# Nanobody variants against a Bacteroidota RNA-binding protein

The target was an RNA-binding protein from Bacteroidota, or possibly one domain of it.

Target sequence: MSDQYYRFNKDNVRRKTGTISLKEAIDDLLNLYKLRGKYNETYIVAYWEKIMGKPIASRTSKIYVSEGKLFIQIDSAPLRSELLMAKNKIIQLINQEIGEEMIREVIFI

Starting nanobody, numbered sequentially rather than by an antibody scheme: QLQLVESGGGLVQAGGSMRLSCAASRNIEFYRMGWHRQAPGKQRELVAKIGVIGAQYADSVKGRFTISRDNTKNTVYLQMNSLKVEDTAVYYCAALDVDTEEQYWGQGTQVTVSS

Computed backbone of the complex, before any changes:
Amino acid sequence: MSDQYYRFNKDNVRRKTGTISLKEAIDDLLNLYKLRGKYNETYIVAYWEKIMGKPIASRTSKIYVSEGKLFIQIDSAPLRSELLMAKNKIIQLINQEIGEEMIREVIFI
Amino acid sequence: QLQLVESGGGLVQAGGSMRLSCAASRNIEFYRMGWHRQAPGKQRELVAKIGVIGAQYADSVKGRFTISRDNTKNTVYLQMNSLKVEDTAVYYCAALDVDTEEQYWGQGTQVTVSS
């Protein structure tokens, strides 16, 4: 069983959650969101081929995420032109894989 | 060399449905695939294409035709619903290399829609 917030051992873990102020709870949630965001950015890069398929992944020379934007460099001019026409589909595929609306814009570099 | 063989054509009544298949001689994962048609006395026109990420359709067939691909079977399909007499044509399967745009064609299959 995961020892989450209610499930700290009886002595030290549960007592700590019971005394956390609202400000501390909000700060903890914000830190978790930041950590989850960084994980998702890393996931997109690490699993790019799974998300988008071999033709796109094998022609991608640079990829990163910053502030909800996906930056990609495609080495094939005809493929790049096709993907420029399909930005909404790219966003859809990525956000479906992540399970949340994280990517809102695609930028070709 | 990529070879394309169409099948599934024939005679169908207006309002009916038909599915065309295009079998490729090798892996089509790195190809944009499409269907074109040529009616008697007309120029060959794009019907539908499916790239590496999405599909596009001619306005005349939107909502009635669906292109799909199965890369594991090296096959592309055209599902044609609500067929009209003006859909009568020879339908050609086409493949374009995603990098070079070199184009390959099948021999075509006749679709005839009777009223």

All structures and effects on binding described here came from computational prediction, and none was measured in a laboratory.

## The CDR2 hydrophobic patch and the CDR3 contacts

The first trial made I53L in CDR2 of the starting nanobody, which served as the initial template. Binder I53 lay against target L83, K89, I90 and L93. The model suggested that I53L left affinity far lower than before. The variant could not be placed reliably on the target, so no contacts explained why such a modest change in shape cost so much.

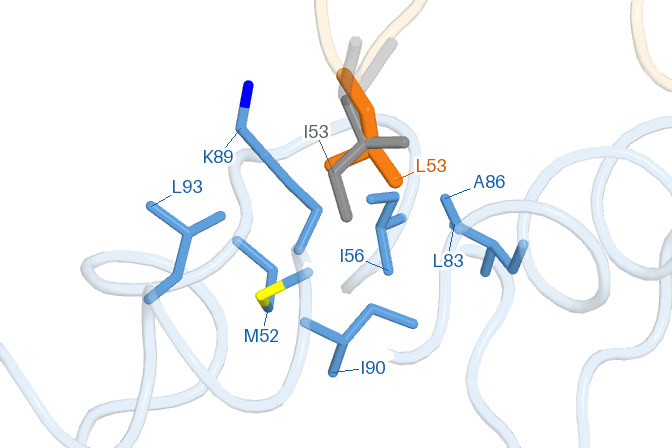
Binder I53L near target M52, I56, L83, A86, K89, I90 and L93, with the old side chain in gray, the new one in orange and target residues in blue. In every panel, a dashed line is a polar contact in that particular model; only those that persist from model to model count as bonds in the text.

E101L replaced a CDR3 glutamate that rested on target P78. I'd call it a heavy loser for predicted binding, and the template stayed unchanged. No convincing bound arrangement emerged, and the glutamate's contact with proline offered no obvious reason for a loss of this size.

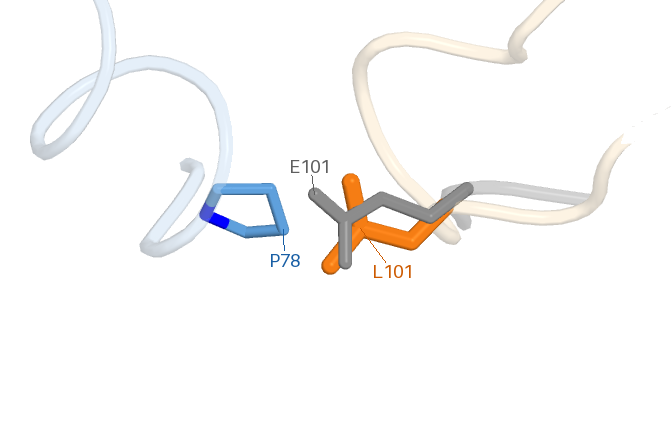
Binder E101L beside target P78.

## Around target R59

D99E lengthened a CDR3 aspartate that formed a salt bridge with target R59 and a hydrogen bond with target S76. The prediction was that, if D99E were introduced, binding would weaken sharply, so D99 stayed. The modelled complex was too uncertain to read. Because glutamate preserves the charge, the likely problem was its extra methylene, which could move the carboxylate out of position.

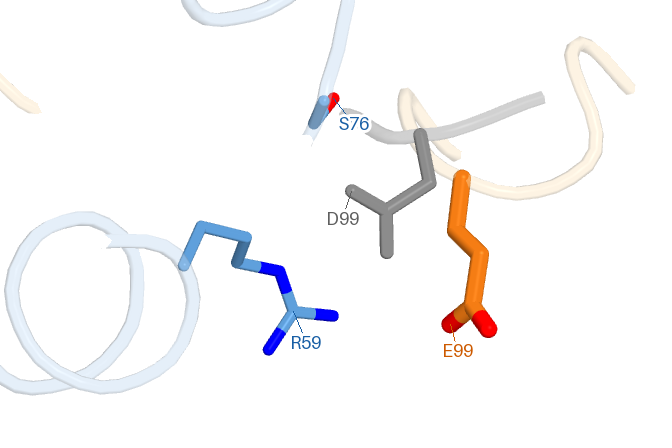
Binder D99E laid onto the template's pose, with target R59 and S76.

The next trial combined CDR1 and CDR2 substitutions in F30D/I53L. Binder F30 had lain against target K54, P55 and R59, and I53 against target L83, K89, I90 and L93. The pair's predicted affinity, set against the template, came out ahead, and this variant became the template.

D30 formed a salt bridge with target R59, while L53 met target M52, A86 and K89. Binder V52 traded target P55 and L79 for packing against E82 and L83, binder L96 reached target P78, and binder E29 drew away from target K54. Since I53L alone had fared so badly, F30D made the difference in this background, probably by giving the arginine another acidic partner. F30D was not tried alone, so whether the leucine helped remained open.

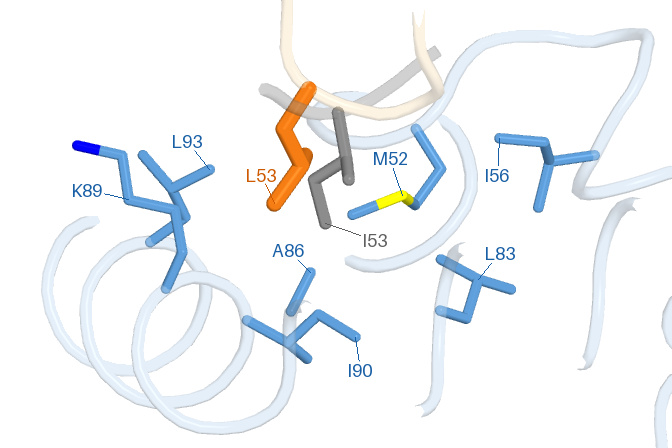
The I53L substitution of binder F30D/I53L, with target M52, I56, L83, A86, K89, I90 and L93.

## CDR2 against the target helices

V52F enlarged a CDR2 valine that touched target I56, E82 and L83 and hydrogen-bonded to E82 through its backbone. The model suggested that V52F left affinity higher than before, and it was carried forward. F52 kept the backbone bond and covered target P55, I56 and L79. Binder L53 moved from target A86 and K89 toward I56 and L83, gaining its own backbone bond to E82, while binder V98 lost touch with target L79. The larger side chain probably filled this nonpolar surface better, though the adjustment of its neighbour may also have contributed.

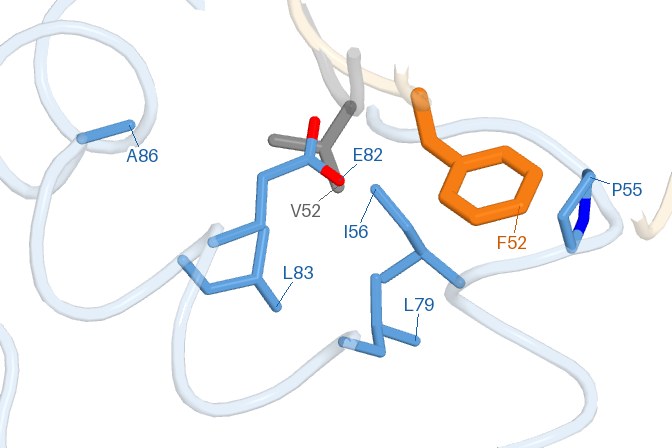
Binder V52F among target P55, I56, L79, E82, L83 and A86.

F52M/L53P changed both of these CDR2 residues. In the template, F52 contacted target P55, I56 and L79, L53 contacted target M52, I56, L83 and I90, and both backbones bonded to target E82. I'd call the pair a loser for predicted binding by a wide margin, and neither substitution was kept. The model found no dependable way to seat the variant. Proline restricts the backbone and lacks the amide hydrogen needed to donate a bond to E82, which made it a plausible cause, but its effect could not be separated from that of methionine.

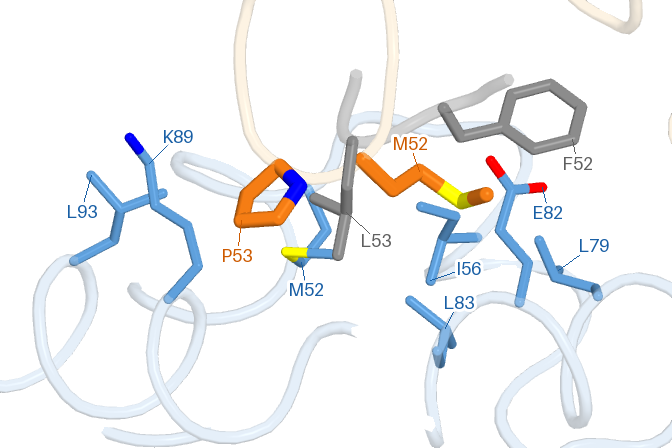
Binder F52M/L53P with target M52, I56, L79, E82, L83, K89 and L93.

## The rim at target M85 and P55

Q56F put an aromatic ring in place of a CDR2 glutamine that only grazed target M85. With this substitution, binding was expected to stay about the same, and the template kept Q56. The phenylalanine found no lasting contact with the target, suggesting that the position lay too far out for added hydrophobic surface to matter.

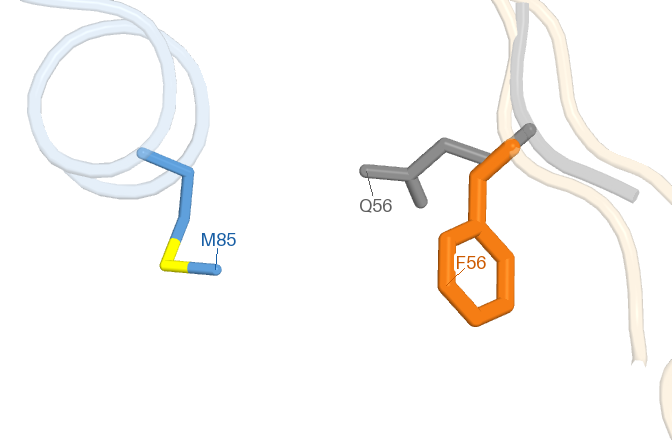
Binder Q56F near target M85.

E29Y replaced a CDR1 glutamate that leaned on target P55. The variant's computed affinity came out behind the template's, and it was set aside. Y29 touched both K54 and P55 of the target, so broader contact did not translate into a benefit. The contacts did not explain the loss, although a bulky ring may have been awkward at this edge.

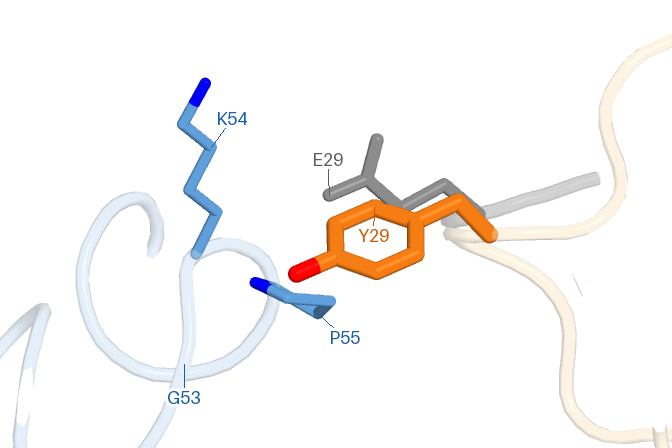
Binder E29Y beside target G53, K54 and P55.

## CDR2 and CDR3 along target S76 to L93

L53I/V98Q altered CDR2 and CDR3 together. Binder L53 sat against target M52, I56, L83 and I90 with a backbone bond to E82, and binder V98 sat against target R59 and P78 with a backbone bond to S76. The model suggested that the pair left affinity lower than before, so the template stood.

Both backbone bonds survived. I53 spread across target M52, E82, L83, A86, K89, I90 and L93. Q98 stayed on target R59 and hydrogen-bonded to the backbone of target L79, but lost P78. Exchanging nonpolar packing for a polar group that is costly to strip of water may have hurt, though the trial isolated neither substitution.

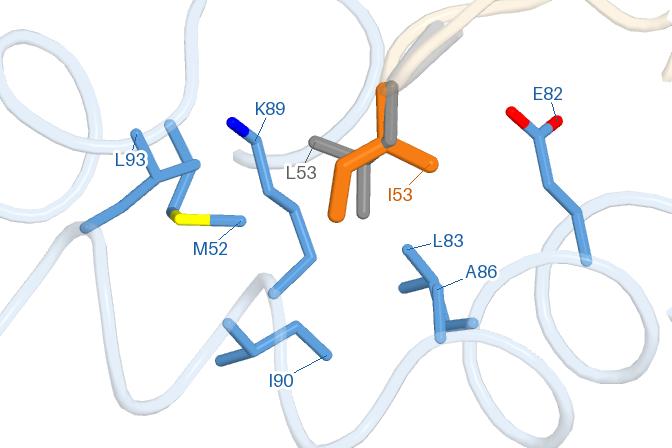
The L53I substitution of binder L53I/V98Q, with target M52, E82, L83, A86, K89, I90 and L93.

D99Q placed a neutral amide where the binder's aspartate formed a salt bridge with target R59. If it were introduced, the model predicted, binding would weaken greatly, and D99 was again retained. No trustworthy complex was obtained. Together with D99E, this suggested a need for a short acidic side chain. Both replacements were longer than aspartate, however, so charge was never tested separately from length.

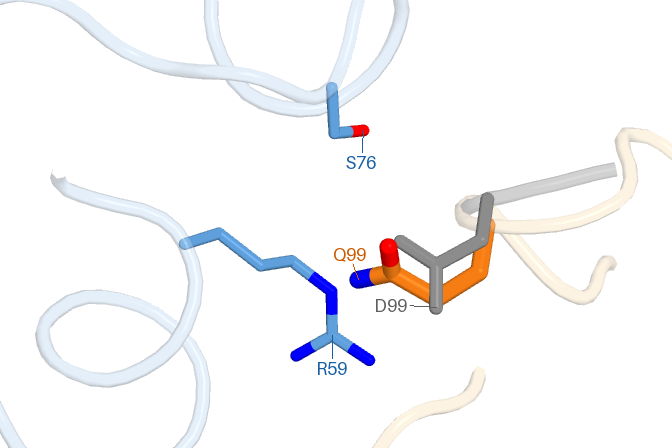
Binder D99Q laid onto the template's pose, with target R59 and S76.

E101D shortened the CDR3 glutamate lying against target P78. Its predicted affinity, set against the template, came out behind, and it was dropped. D101 still touched P78, and packing was added between binder L53 and target K89, binder V98 and target L79, and binder D99 and target R59. However, binder F52 and L53 both lost their backbone bonds to target E82, and L53 left target M52. The cost may therefore have arisen in CDR2, through a shift in how the nanobody sat.

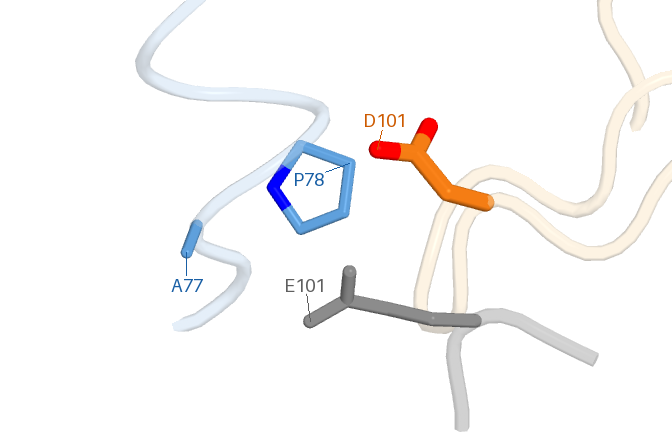
Binder E101D beside target A77 and P78.

G54I added a branched side chain to a CDR2 glycine that scarcely reached target E82. The model suggested that G54I raised affinity, and the variant became the template. I54 made a backbone hydrogen bond to target E82 and lay against E82, M85 and A86, while binder L53 regained target K89. Isoleucine probably covered helix surface that glycine had left open, and it may also have steadied the loop by limiting backbone freedom.

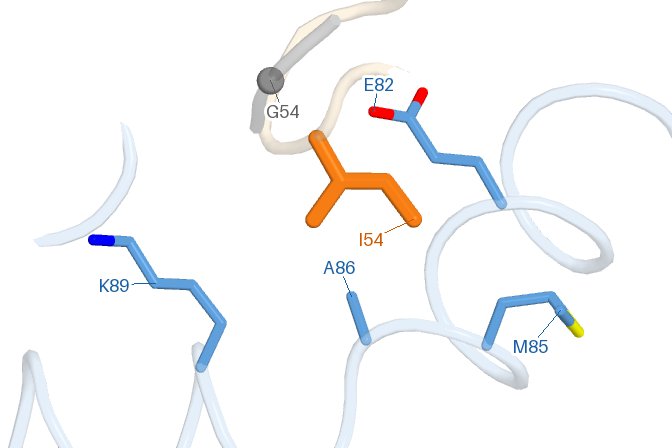
Binder G54I with target E82, M85, A86 and K89.

## Around target P78 and P55

E101Y brought an aromatic side chain to the CDR3 position where glutamate rested on target P78. I'd call it neutral for predicted binding, and it was not adopted. Y101 kept the P78 contact, and binder E29 settled more closely on target P55. A ring can lie comfortably against proline, but here it apparently offered no more than glutamate's methylene groups did.

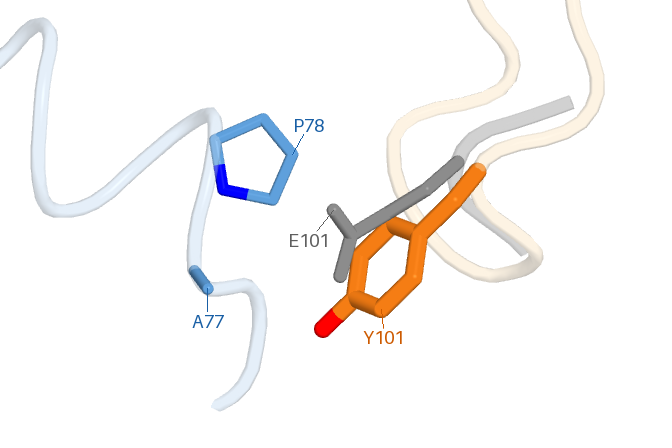
Binder E101Y beside target A77 and P78.

E101N replaced the same glutamate, still against target P78, with a short neutral amide. If it were introduced, binding was predicted to stay about the same, so E101 remained. N101 only brushed P78, implying that neither the charge nor close packing was essential in this template. The losses with leucine and aspartate had come in earlier templates, and no simple rule of size or charge covered all the results.

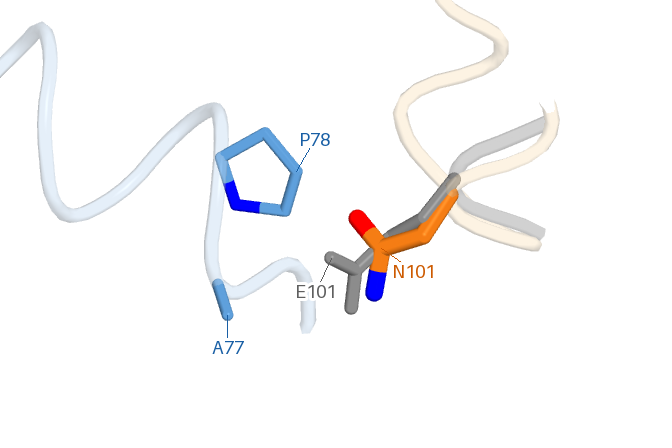
Binder E101N beside target A77 and P78.

E29L removed the charge from a CDR1 residue that by then made only glancing contact with target K54 and P55. The variant's modelled affinity came out even with the template, which kept E29. L29 merely skimmed P55. Neither side chain seemed to contribute much at this edge, although the earlier tyrosine result warned against treating the position as entirely free.

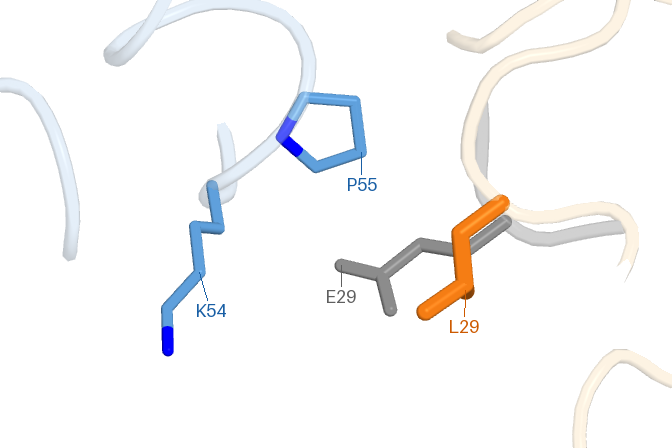
Binder E29L near target K54 and P55.

F52L exchanged the CDR2 ring for a smaller aliphatic group. F52 had covered target P55, I56 and L79, with a backbone bond to target E82. The model suggested that F52L left affinity higher than before, and it was kept. L52 had the same partners and the same hydrogen bond, so the contacts alone did not explain the gain. One reading consistent with the earlier step from valine was that leucine supplied enough reach without the bulk of a rigid ring.

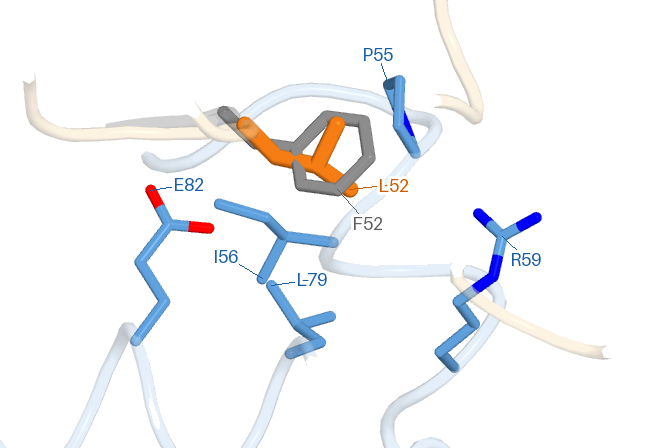
Binder F52L among target P55, I56, R59, L79 and E82.

## The whole interface

The best design of the series carried F30D/V52L/I53L/G54I relative to the starting nanobody and ranked far above it in predicted binding. Its interface was modelled with confidence.

Final sequence: QLQLVESGGGLVQAGGSMRLSCAASRNIEDYRMGWHRQAPGKQRELVAKIGLLIAQYADSVKGRFTISRDNTKNTVYLQMNSLKVEDTAVYYCAALDVDTEEQYWGQGTQVTVSS

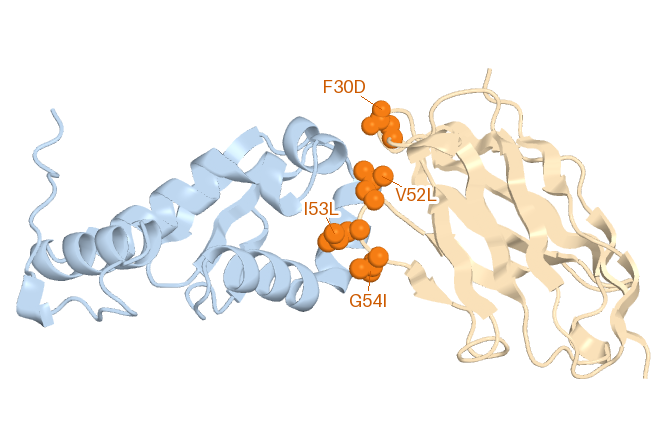
The whole final complex, with the target in pale blue, the binder in pale orange and the side chains that differ from the start as orange spheres.

The predictions favored hydrophobic side chains at binder positions 52 to 54, on a backbone able to hydrogen-bond to target E82. Leucine was preferred at 52, against target P55, I56 and L79. Isoleucine was preferred to glycine at 54, where it reached target E82, M85, A86 and K89. L53 lay between them on target M52, I56, L83 and K89, but it was supported only in designs that also carried D30.

Around target R59, the predictions favored aspartates at binder positions 30 and 99, each forming a salt bridge. Nonpolar CDR3 residues accompanied them, with L96 on target P78 and V98 on target R59, its backbone bonded to target S76. The separate contributions of L96 and V98 were not tested.

The predictions argued against lengthening D99, against the pairs F52M/L53P and L53I/V98Q, and by inference against disturbing the CDR2 backbone bonds to target E82. At the rim, no substitution tried at binder positions 29, 56 or 101 improved predicted binding, and E29Y, E101D and especially E101L reduced it. The favored binder left that rim alone and combined short acids at target R59 with aliphatic CDR2 side chains against the target's helices.